# Nanobody design against a DUF2200 protein

The nanobody covers a largely helical surface of a DUF2200 domain-containing protein from Sphingobacteriaceae. This surface combines a nonpolar patch, a lysine-rich helix and a short neighbouring loop. All structures and outcomes here come from prediction, and none from experiment.

Target sequence: MDNTRVYKMSFAGVYPHYIQKAEKKGRTKAEVDEIIYWLTGYDEDALQQHLDDKTNFETFFAQAPQINPNVSKITGVICGYRVEEIEDKLMQKIRYLDKLVDELAKGKTMEKILRK

Starting nanobody: QVQLVESGGGSVQAGGSLRLSCAASGYTISKYAMAWFRQAPGKGDERVAVIGPGGGSTNYADSVKGRFTISQDNAKNTVYLQMNSLKPEDTALYYCASVRGGTGPTIFDNWGQGTQVTVSS

Predicted structure:
């Protein structure tokens, strides 16, 4: 199975699962949204528009105003892979989001999550 | 080689039940989060149920809560979806997925081919 199925999934279909993962550990939707803004350069209105439009992951990241240049400081394992070693750039961006939300759920502060 | 093979799909009248199976080979499912997804005609993929590594936690889409149960049998390396009180809206291609690692992963990266479920009125 290739990554094509993941790329065509709507971001809106997966977004509630990020929120639920965070909320089960006492973190907030607002914190998840801040991670998304930091990662993609979207603001609240742009994020909501993509959610309303059911934009797929490929388009969501392709239209991001600016992937944060500090993503290079995101390292470590998520889903069995070291995120810094993922070769497919779209999959890597998706796993950056997974990694940061996982850090949130594990209790890291926003200061540590949002690399400077 | 990691492989997921679904079975147990078919046609059933509304209100009926089906049990889907997802047999895994090439790895031990207890180390993975396992999920069932479905794709109805003309709709995107929906994550229906998730069971965490080792069977410790479960999560369900609101649309199926109280009707569907995900479970696993580690001895058979198989994940199940018990579907009760089926509705025509449950008609879809059902497929399983897995991902290795930590707490509550959101994106899966191993996928089965699927088994069709058709619920008639």
């Amino acid at each position: 199975m290739d990554n094509t199925r993941v790329y065509k999934m709507s971001f809106a279909g997966v977004y509630p699962h990020y929120i639920q993962k965070a909320e089960k550990k006492g973190r907030t939707k607002a914190e998840v949204d801040e991670i998304i803004y930091w990662l993609t350069g979207y603001d609240e209105d742009a994020l909501q528009q993509h959610l309303d439009d059911k934009t797929n992951f490929e388009t969501f990241f392709a239209q991001a105003p600016q992937i944060n240049p500090n993503v290079s400081k995101i390292t470590g394992v998520i889903c069995g892979y070291r995120v810094e070693e993922i070769e497919d750039k779209l999959m890597q961006k998706i796993r950056y989001l997974d990694k940061l939300v996982d850090e949130l759920a594990k209790g890291k502060t926003m200061e540590k999550i949002l690399r400077k | 080689q990691v492989q997921l093979v679904e079975s147990g799909g078919g046609s059933v009248q509304a209100g009926g039940s089906l049990r889907l199976s997802c047999a895994a080979s090439g790895y031990t499912i207890s180390k993975y989060a396992m999920a069932w997804f479905r794709q109805a005609p003309g709709k995107g993929d929906e994550r229906v149920a998730v069971i965490g590594p080792g069977g410790g936690s479960t999560n369900y889409a609101d649309s199926v809560k109280g009707r569907f149960t995900i479970s696993q049998d580690n001895a058979k390396n198989t994940v199940y979806l018990q579907m009760n009180s089926l509705k025509p809206e449950d008609t879809a291609l059902y497929y399983c997925a897995s991902v290795r690692g930590g707490t509550g992963p959101t994106i899966f990266d191993n996928w089965g081919q699927g088994t069709q479920v058709t619920v008639s009125s």

Residues are numbered sequentially along each chain, without an antibody numbering scheme. At the start, the binder's CDR3 loop lies across the target's Val6, Val14, Tyr18, Lys21, Cys79 and Arg95, while its framework meets the target's Arg5, Met9 and His17. Each step is made on, and compared with, the baseline: the best design up to that point.

## Step 1: A33S/R100D/T106V

Computed binding goes down sharply, and the variant has no reliable placement on the target. In the baseline, the binder's Ala33 in CDR1 makes no lasting contact. In CDR3, Arg100 grazes the target's Cys79 and Gly80, and Thr106 rests on its Val14 and Tyr18. The charge reversal at 100 is chemically the most drastic change, but this step cannot separate the three.

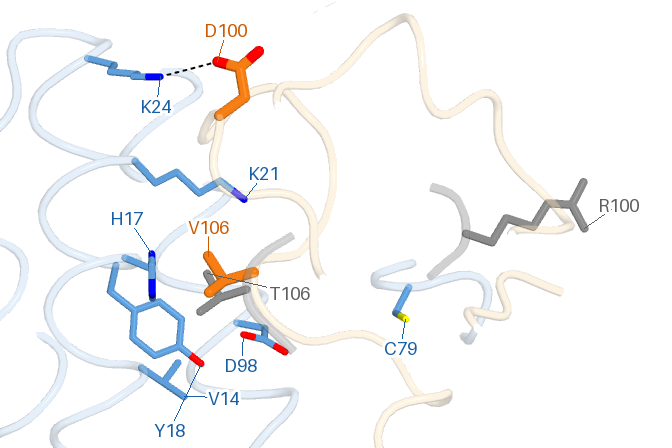
T106V and R100D near the target's Val14, Tyr18 and Cys79, with old side chains gray, new ones orange and target residues blue. In every panel, a dashed line is a polar contact in that particular model; a bond that most other predictions lack is treated as absent in the text.

## Step 2: I107R

This change sends computed binding far down and leaves the complex uncertain. The binder's Ile107 sits among the target's Val6, Val14, Phe57, Ile94, Arg95 and Asp98, with its backbone hydrogen-bonded to Arg95. A long, charged arginine probably fits poorly in this mostly nonpolar pocket.

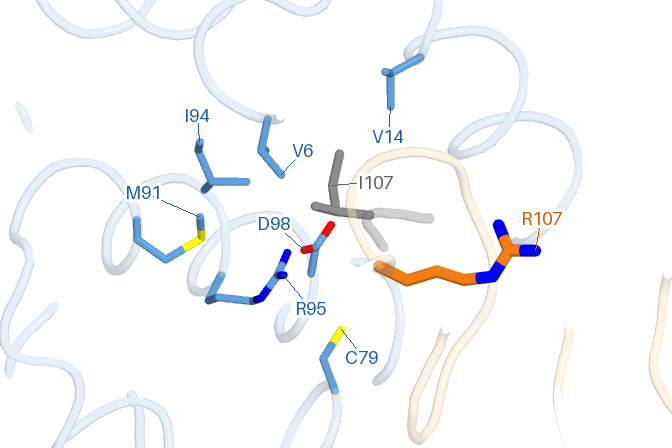
I107R with the target's Val6, Val14, Ile94, Arg95 and Asp98.

## Step 3: G104D/I107D/F108W

Computed binding goes down steeply, with no dependable arrangement of the chains. Within CDR3, Gly104 only brushes the target's Lys21, and Phe108 its Val6 and Arg95. Putting a carboxylate in Ile107's pocket is likely to be costly, though the other changes may contribute.

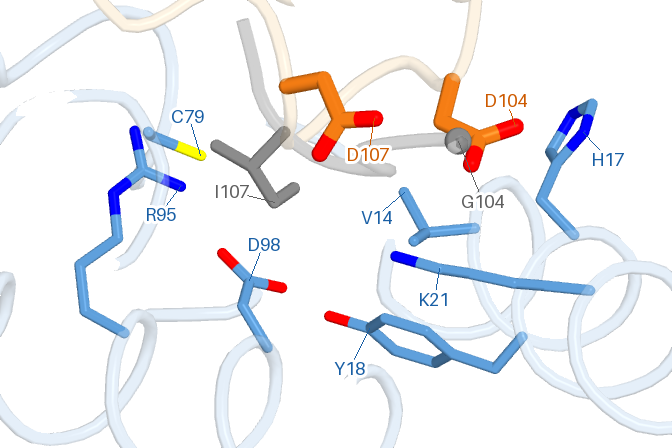
I107D and G104D with the target's Val14, Lys21, Arg95 and Asp98.

## Step 4: P105E

Here computed binding goes down, and the binder's position becomes unclear. Pro105 in CDR3 makes only glancing contact with the target's Lys21 and Cys79, which hardly explains the loss. Proline restricts the backbone, so it may help shape the loop.

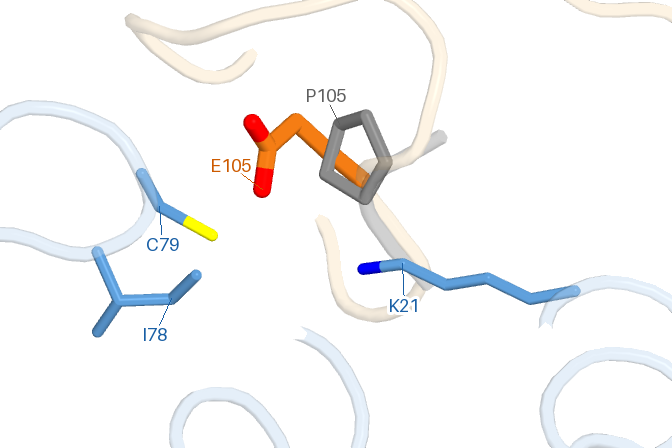
P105E beside the target's Lys21, Ile78 and Cys79.

## Step 5: T58N/T106L/I107W

Together these take computed binding far down, without a trustworthy model of the complex. The binder's Thr58 in CDR2 has no regular target contact. The other two changes enlarge adjacent side chains that both face the target's Val14, so crowding is a plausible cause.

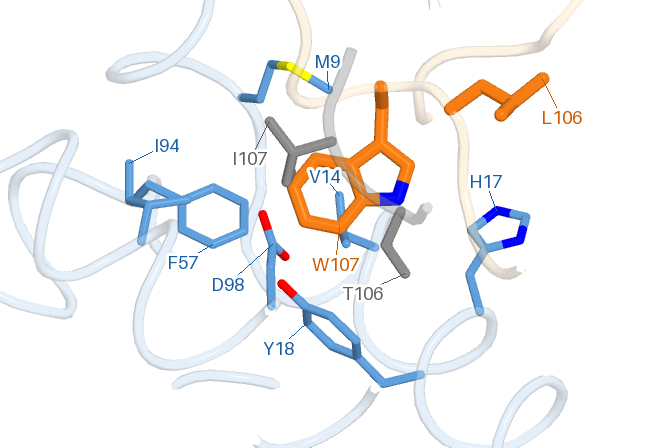
I107W and T106L with the target's Val14, Tyr18, Phe57 and Ile94.

## Step 6: R100V/T106Y/I107W

Computed binding again goes down a long way, and no convincing placement emerges. Valine removes the binder's charge near the target's Cys79, while large rings replace Thr106 and Ile107. Sharing I107W with step 5 suggests that tryptophan overfills the pocket, but neither step tests it alone.

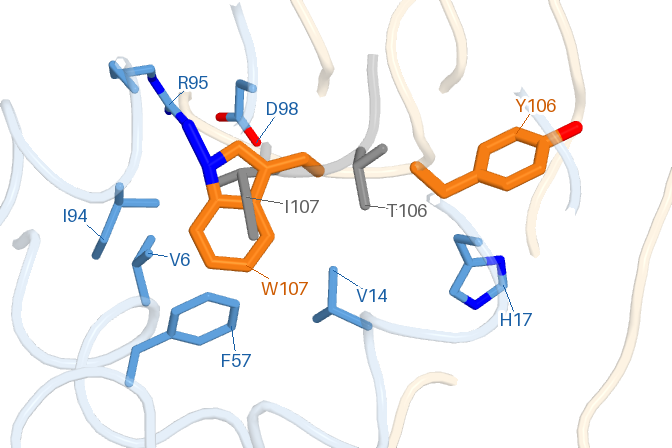
I107W and T106Y with the target's Val6, Val14, His17 and Phe57.

## Step 7: N59H

With this change, computed binding goes down heavily and the docking is unresolved. Asn59 in the binder's CDR2 hydrogen-bonds to the target's Gln20. A bulkier histidine ring may miss that geometry, although one bond at the edge does not readily explain so large a loss.

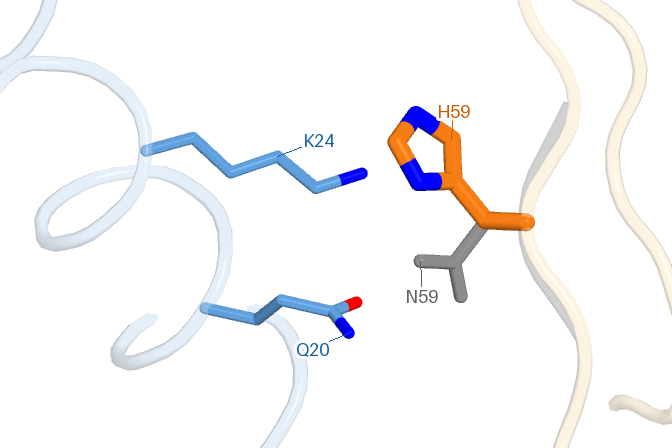
N59H near the target's Gln20 and Lys24, with the variant laid onto the earlier design's pose.

## Step 8: T103D

Computed binding goes up by a large margin. Thr103 in CDR3 hydrogen-bonds to the target's Asp102 and, through its backbone, to Lys21. Aspartate keeps the backbone bond and exchanges the Asp102 contact for a salt bridge with the target's Lys25. Negative charge appears to suit this lysine-rich edge.

Nearby, the binder's Arg100 settles against the target's Gly80, and Thr106 gains contact with His17 and a hydrogen bond to Asp98. T103D enters the baseline.

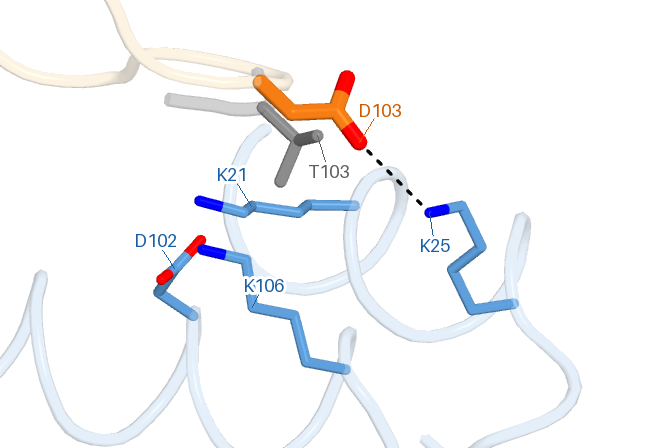
T103D among the target's Lys21, Lys25, Asp102 and Lys106.

## Step 9: R100K/D103N/I107S

The trio drives computed binding far down, leaving no credible complex. Lysine preserves the binder's charge near the target's Gly80, but asparagine cannot form the salt bridge to Lys25, and serine is too small and polar to fill Ile107's pocket. Either of the latter two could account for the loss.

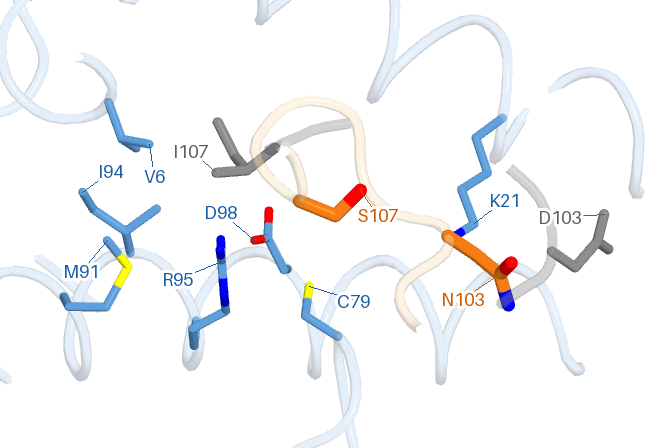
I107S and D103N with the target's Val6, Lys21, Ile94 and Arg95.

## Step 10: I107R

On the new baseline, computed binding also goes down sharply, with no secure placement. Ile107 occupies the same pocket as in step 2. Having Asp103 in the binder apparently cannot make up for replacing that nonpolar packing with a charge.

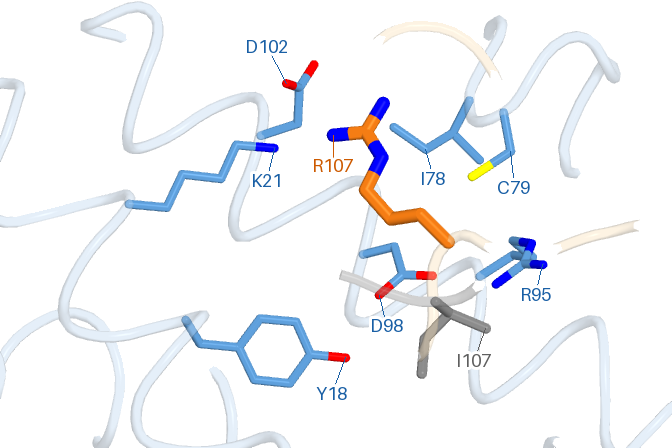
I107R with the target's Tyr18, Cys79, Arg95 and Asp98.

## Step 11: A33S/R100Y/G104S

Computed binding goes up. The binder's Tyr100 lies against both Cys79 and Gly80 of the target, where arginine rested only on Gly80. Ser104 presses against the target's Lys21, in place of glycine's backbone hydrogen bond to it. Ser33, like alanine, makes no consistent contact.

A flat ring covering the target's loop is an attractive explanation, but the gain belongs to the combination. All three changes join the baseline.

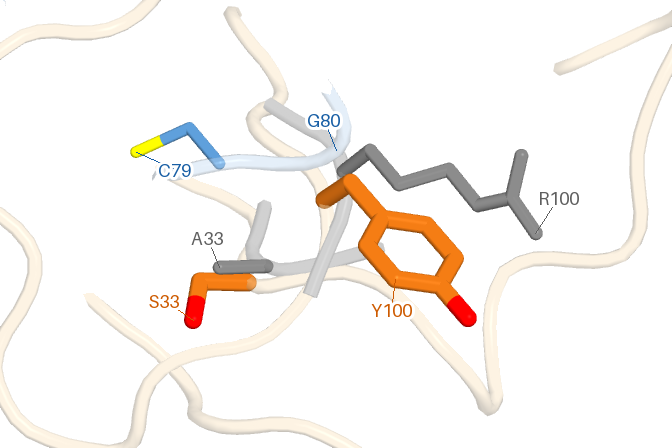
R100Y and A33S, with the target's Cys79 and Gly80.

## Step 12: S104Y

Tyrosine here brings computed binding down. It keeps the binder's contact with the target's Lys21 and extends to Lys24, so the contacts alone do not explain the result. This turn of CDR3 may simply prefer a small residue.

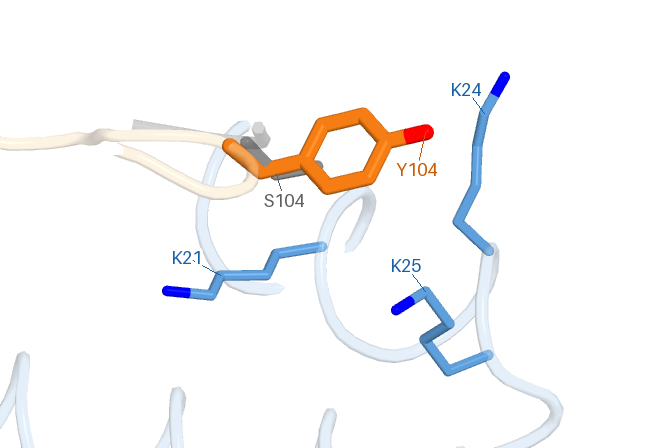
S104Y beside the target's Lys21, Lys24 and Lys25.

## Step 13: T106W

Computed binding goes down. The binder's Thr106 lies on the target's His17 and Tyr18 and hydrogen-bonds to Asp98. Tryptophan loses that bond while spreading onto Val14 and Lys21.

The rest of CDR3 adjusts. Asp103 gains a salt bridge to the target's Lys106, and Ser104 leaves Lys21 for a hydrogen bond to Asp98. Ile107 loses its packing against the target's Val6 and Asp98, suggesting that the large ring disturbs its neighbour's fit.

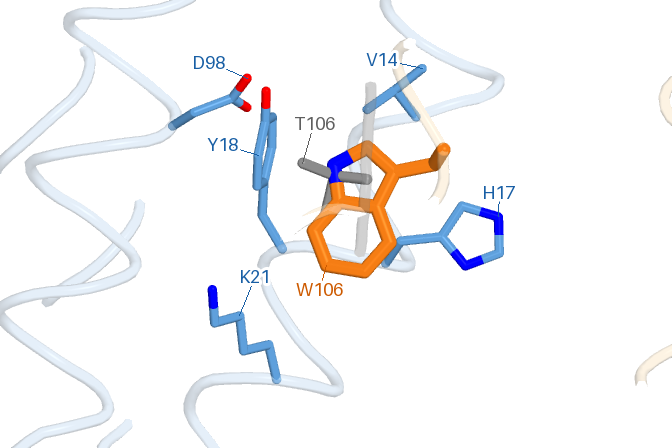
T106W with the target's Val14, His17, Tyr18, Lys21 and Asp98.

## Step 14: Y100D

The swap pushes computed binding far down. Aspartate still touches the target's Gly80 but loses Cys79. The binder's Thr106 also trades its contacts with the target's His17 and Asp98 for one with Val14. A short, charged side chain seems a poor cover for this uncharged stretch of loop, which may also bear on step 1.

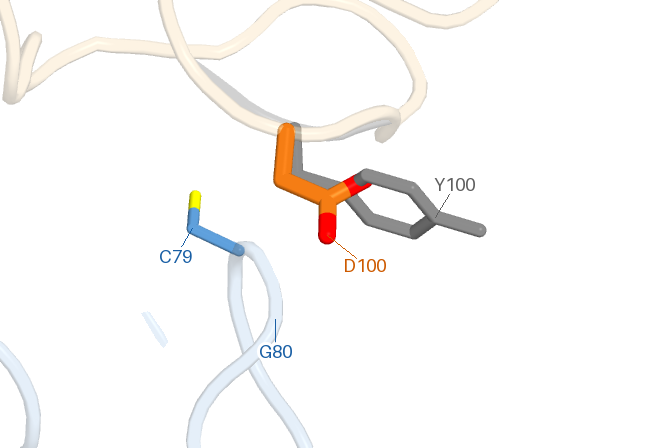
Y100D beside the target's Cys79 and Gly80.

## Step 15: T106E

Computed binding goes down substantially. Glutamate retains contact with the target's His17 but loses both Tyr18 and the bond to Asp98, and the binder's Ser104 comes off Lys21. Repulsion from Asp98 and the cost of burying a charge are likely reasons.

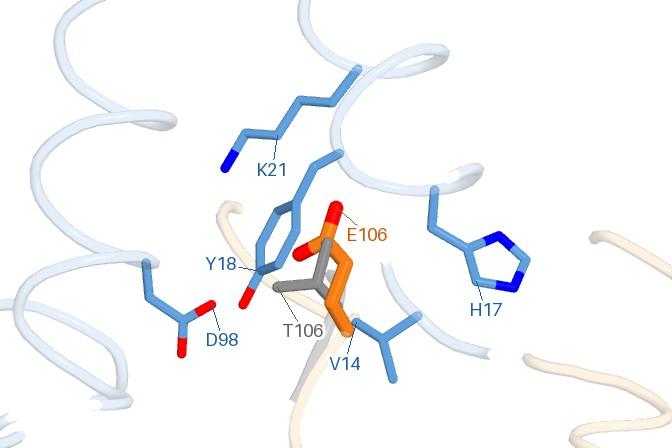
T106E with the target's His17, Tyr18, Lys21 and Asp98.

## Step 16: S104L

With leucine, computed binding goes down. The side chain meets the target's Lys24 instead of Lys21. The binder's Asp109 gains packing and a hydrogen bond with the target's Tyr81, while Ile107 loses Val14. As in step 12, a larger residue at 104 reaches Lys24 without benefit, consistent with a preference for small side chains.

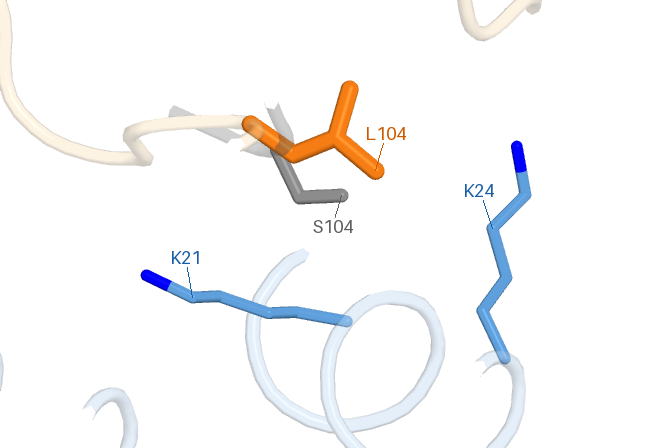
S104L beside the target's Lys21 and Lys24.

## Step 17: I107P/F108Q/D109S

These CDR3 changes take computed binding far down and leave the binder without a well-defined position. Proline lacks a backbone NH and alters the residue that fills the pocket and bonds to the target's Arg95. Serine removes Asp109's salt bridge to that same arginine, and glutamine replaces a ring that only skims the target's Val6. Their individual effects cannot be separated.

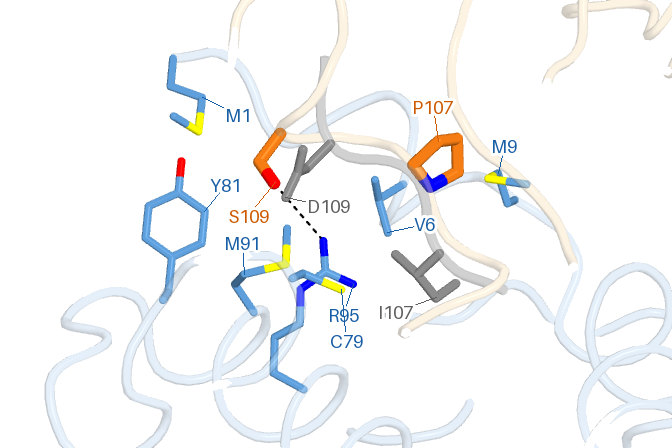
I107P and D109S with the target's Val6, Tyr81, Met91 and Arg95.

## Step 18: T106V

Computed binding goes up. Valine keeps the packing on the target's His17 and Tyr18 and gives up the hydrogen bond to Asp98, while the binder's Ile107 loses contact with Val14. No new contact explains the gain. Valine has nearly threonine's shape, with a methyl in place of the hydroxyl, and is probably easier to bury against these rings.

T106V joins the baseline. Both it and A33S appeared in step 1, which casts further suspicion on R100D there, although the backgrounds differ.

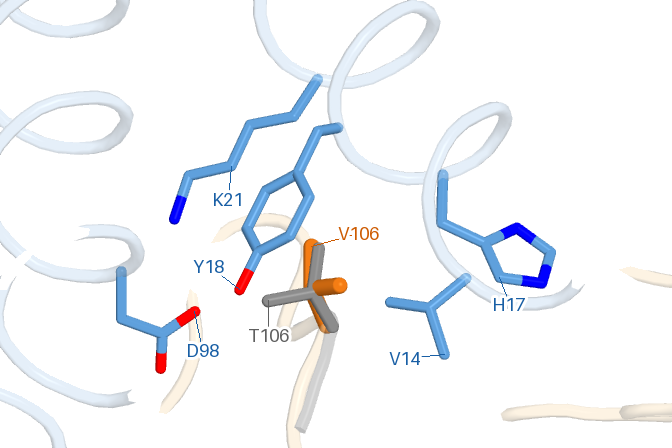
T106V with the target's Val14, His17, Tyr18 and Asp98.

## Step 19: D109I

This replacement moves computed binding down. Asp109 in CDR3 rests on the target's Met1 and forms a salt bridge with Arg95, whereas isoleucine only brushes Asp2, Asn3, Tyr81, Met91 and Arg95. The binder's Ile107 also loses its backbone bond to Arg95, and Trp111 its contact with Val6. The charge pair probably steadies this end of the loop.

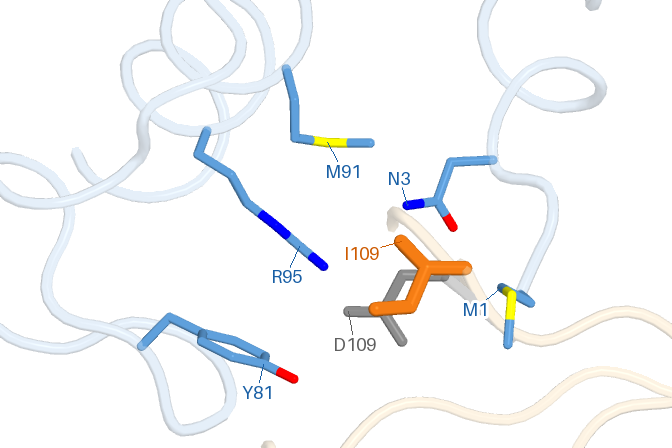
D109I with the target's Met1, Asn3, Tyr81, Met91 and Arg95.

## The resulting design

The best design is the baseline from step 18, carrying A33S/R100Y/T103D/G104S/T106V. Its computed binding is far above that of the start, and its interface is predicted with confidence.

Final nanobody: QVQLVESGGGSVQAGGSLRLSCAASGYTISKYSMAWFRQAPGKGDERVAVIGPGGGSTNYADSVKGRFTISQDNAKNTVYLQMNSLKPEDTALYYCASVYGGDSPVIFDNWGQGTQVTVSS

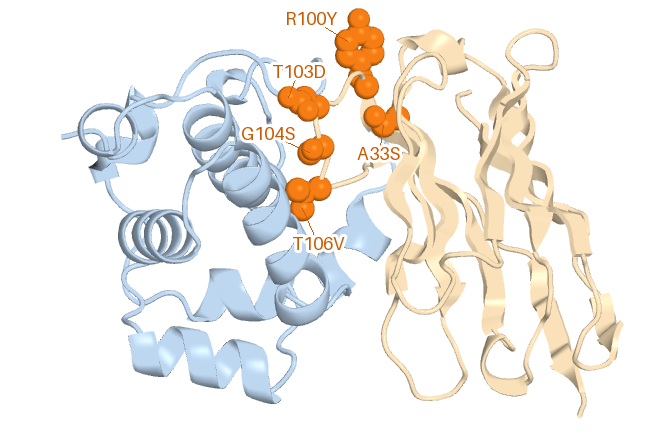
The whole final complex, with the target pale blue, the binder pale orange and side chains that differ from the start as orange spheres.

## What this target wants from a binder

The predictions favor a nonpolar CDR3 core flanked by two acidic residues. The binder's Ile107 fills the pocket around the target's Val6, Phe57 and Ile94, and compact Val106 lies on His17 and Tyr18. On either side, the binder's Asp103 pairs with the target's Lys25 and Asp109 with Arg95. The models also favor a small residue at binder position 104, and tyrosine over aspartate at 100, against the target's Cys79 and Gly80.

The framework supplies the rest of the modelled interface, though no step varies it. Its Phe37, Asp45 and Trp111 cover the target's Met9, its Asp45, Tyr95 and Trp111 engage Arg5, and its Arg47 bonds to His17.

The predictions argue against charge at binder positions 106 and 107, bulky side chains at 104 and 106, and removing either salt bridge. Pro105 and Asn59 are also best left alone, although only one substitute is tested for each and their contacts do little to explain why.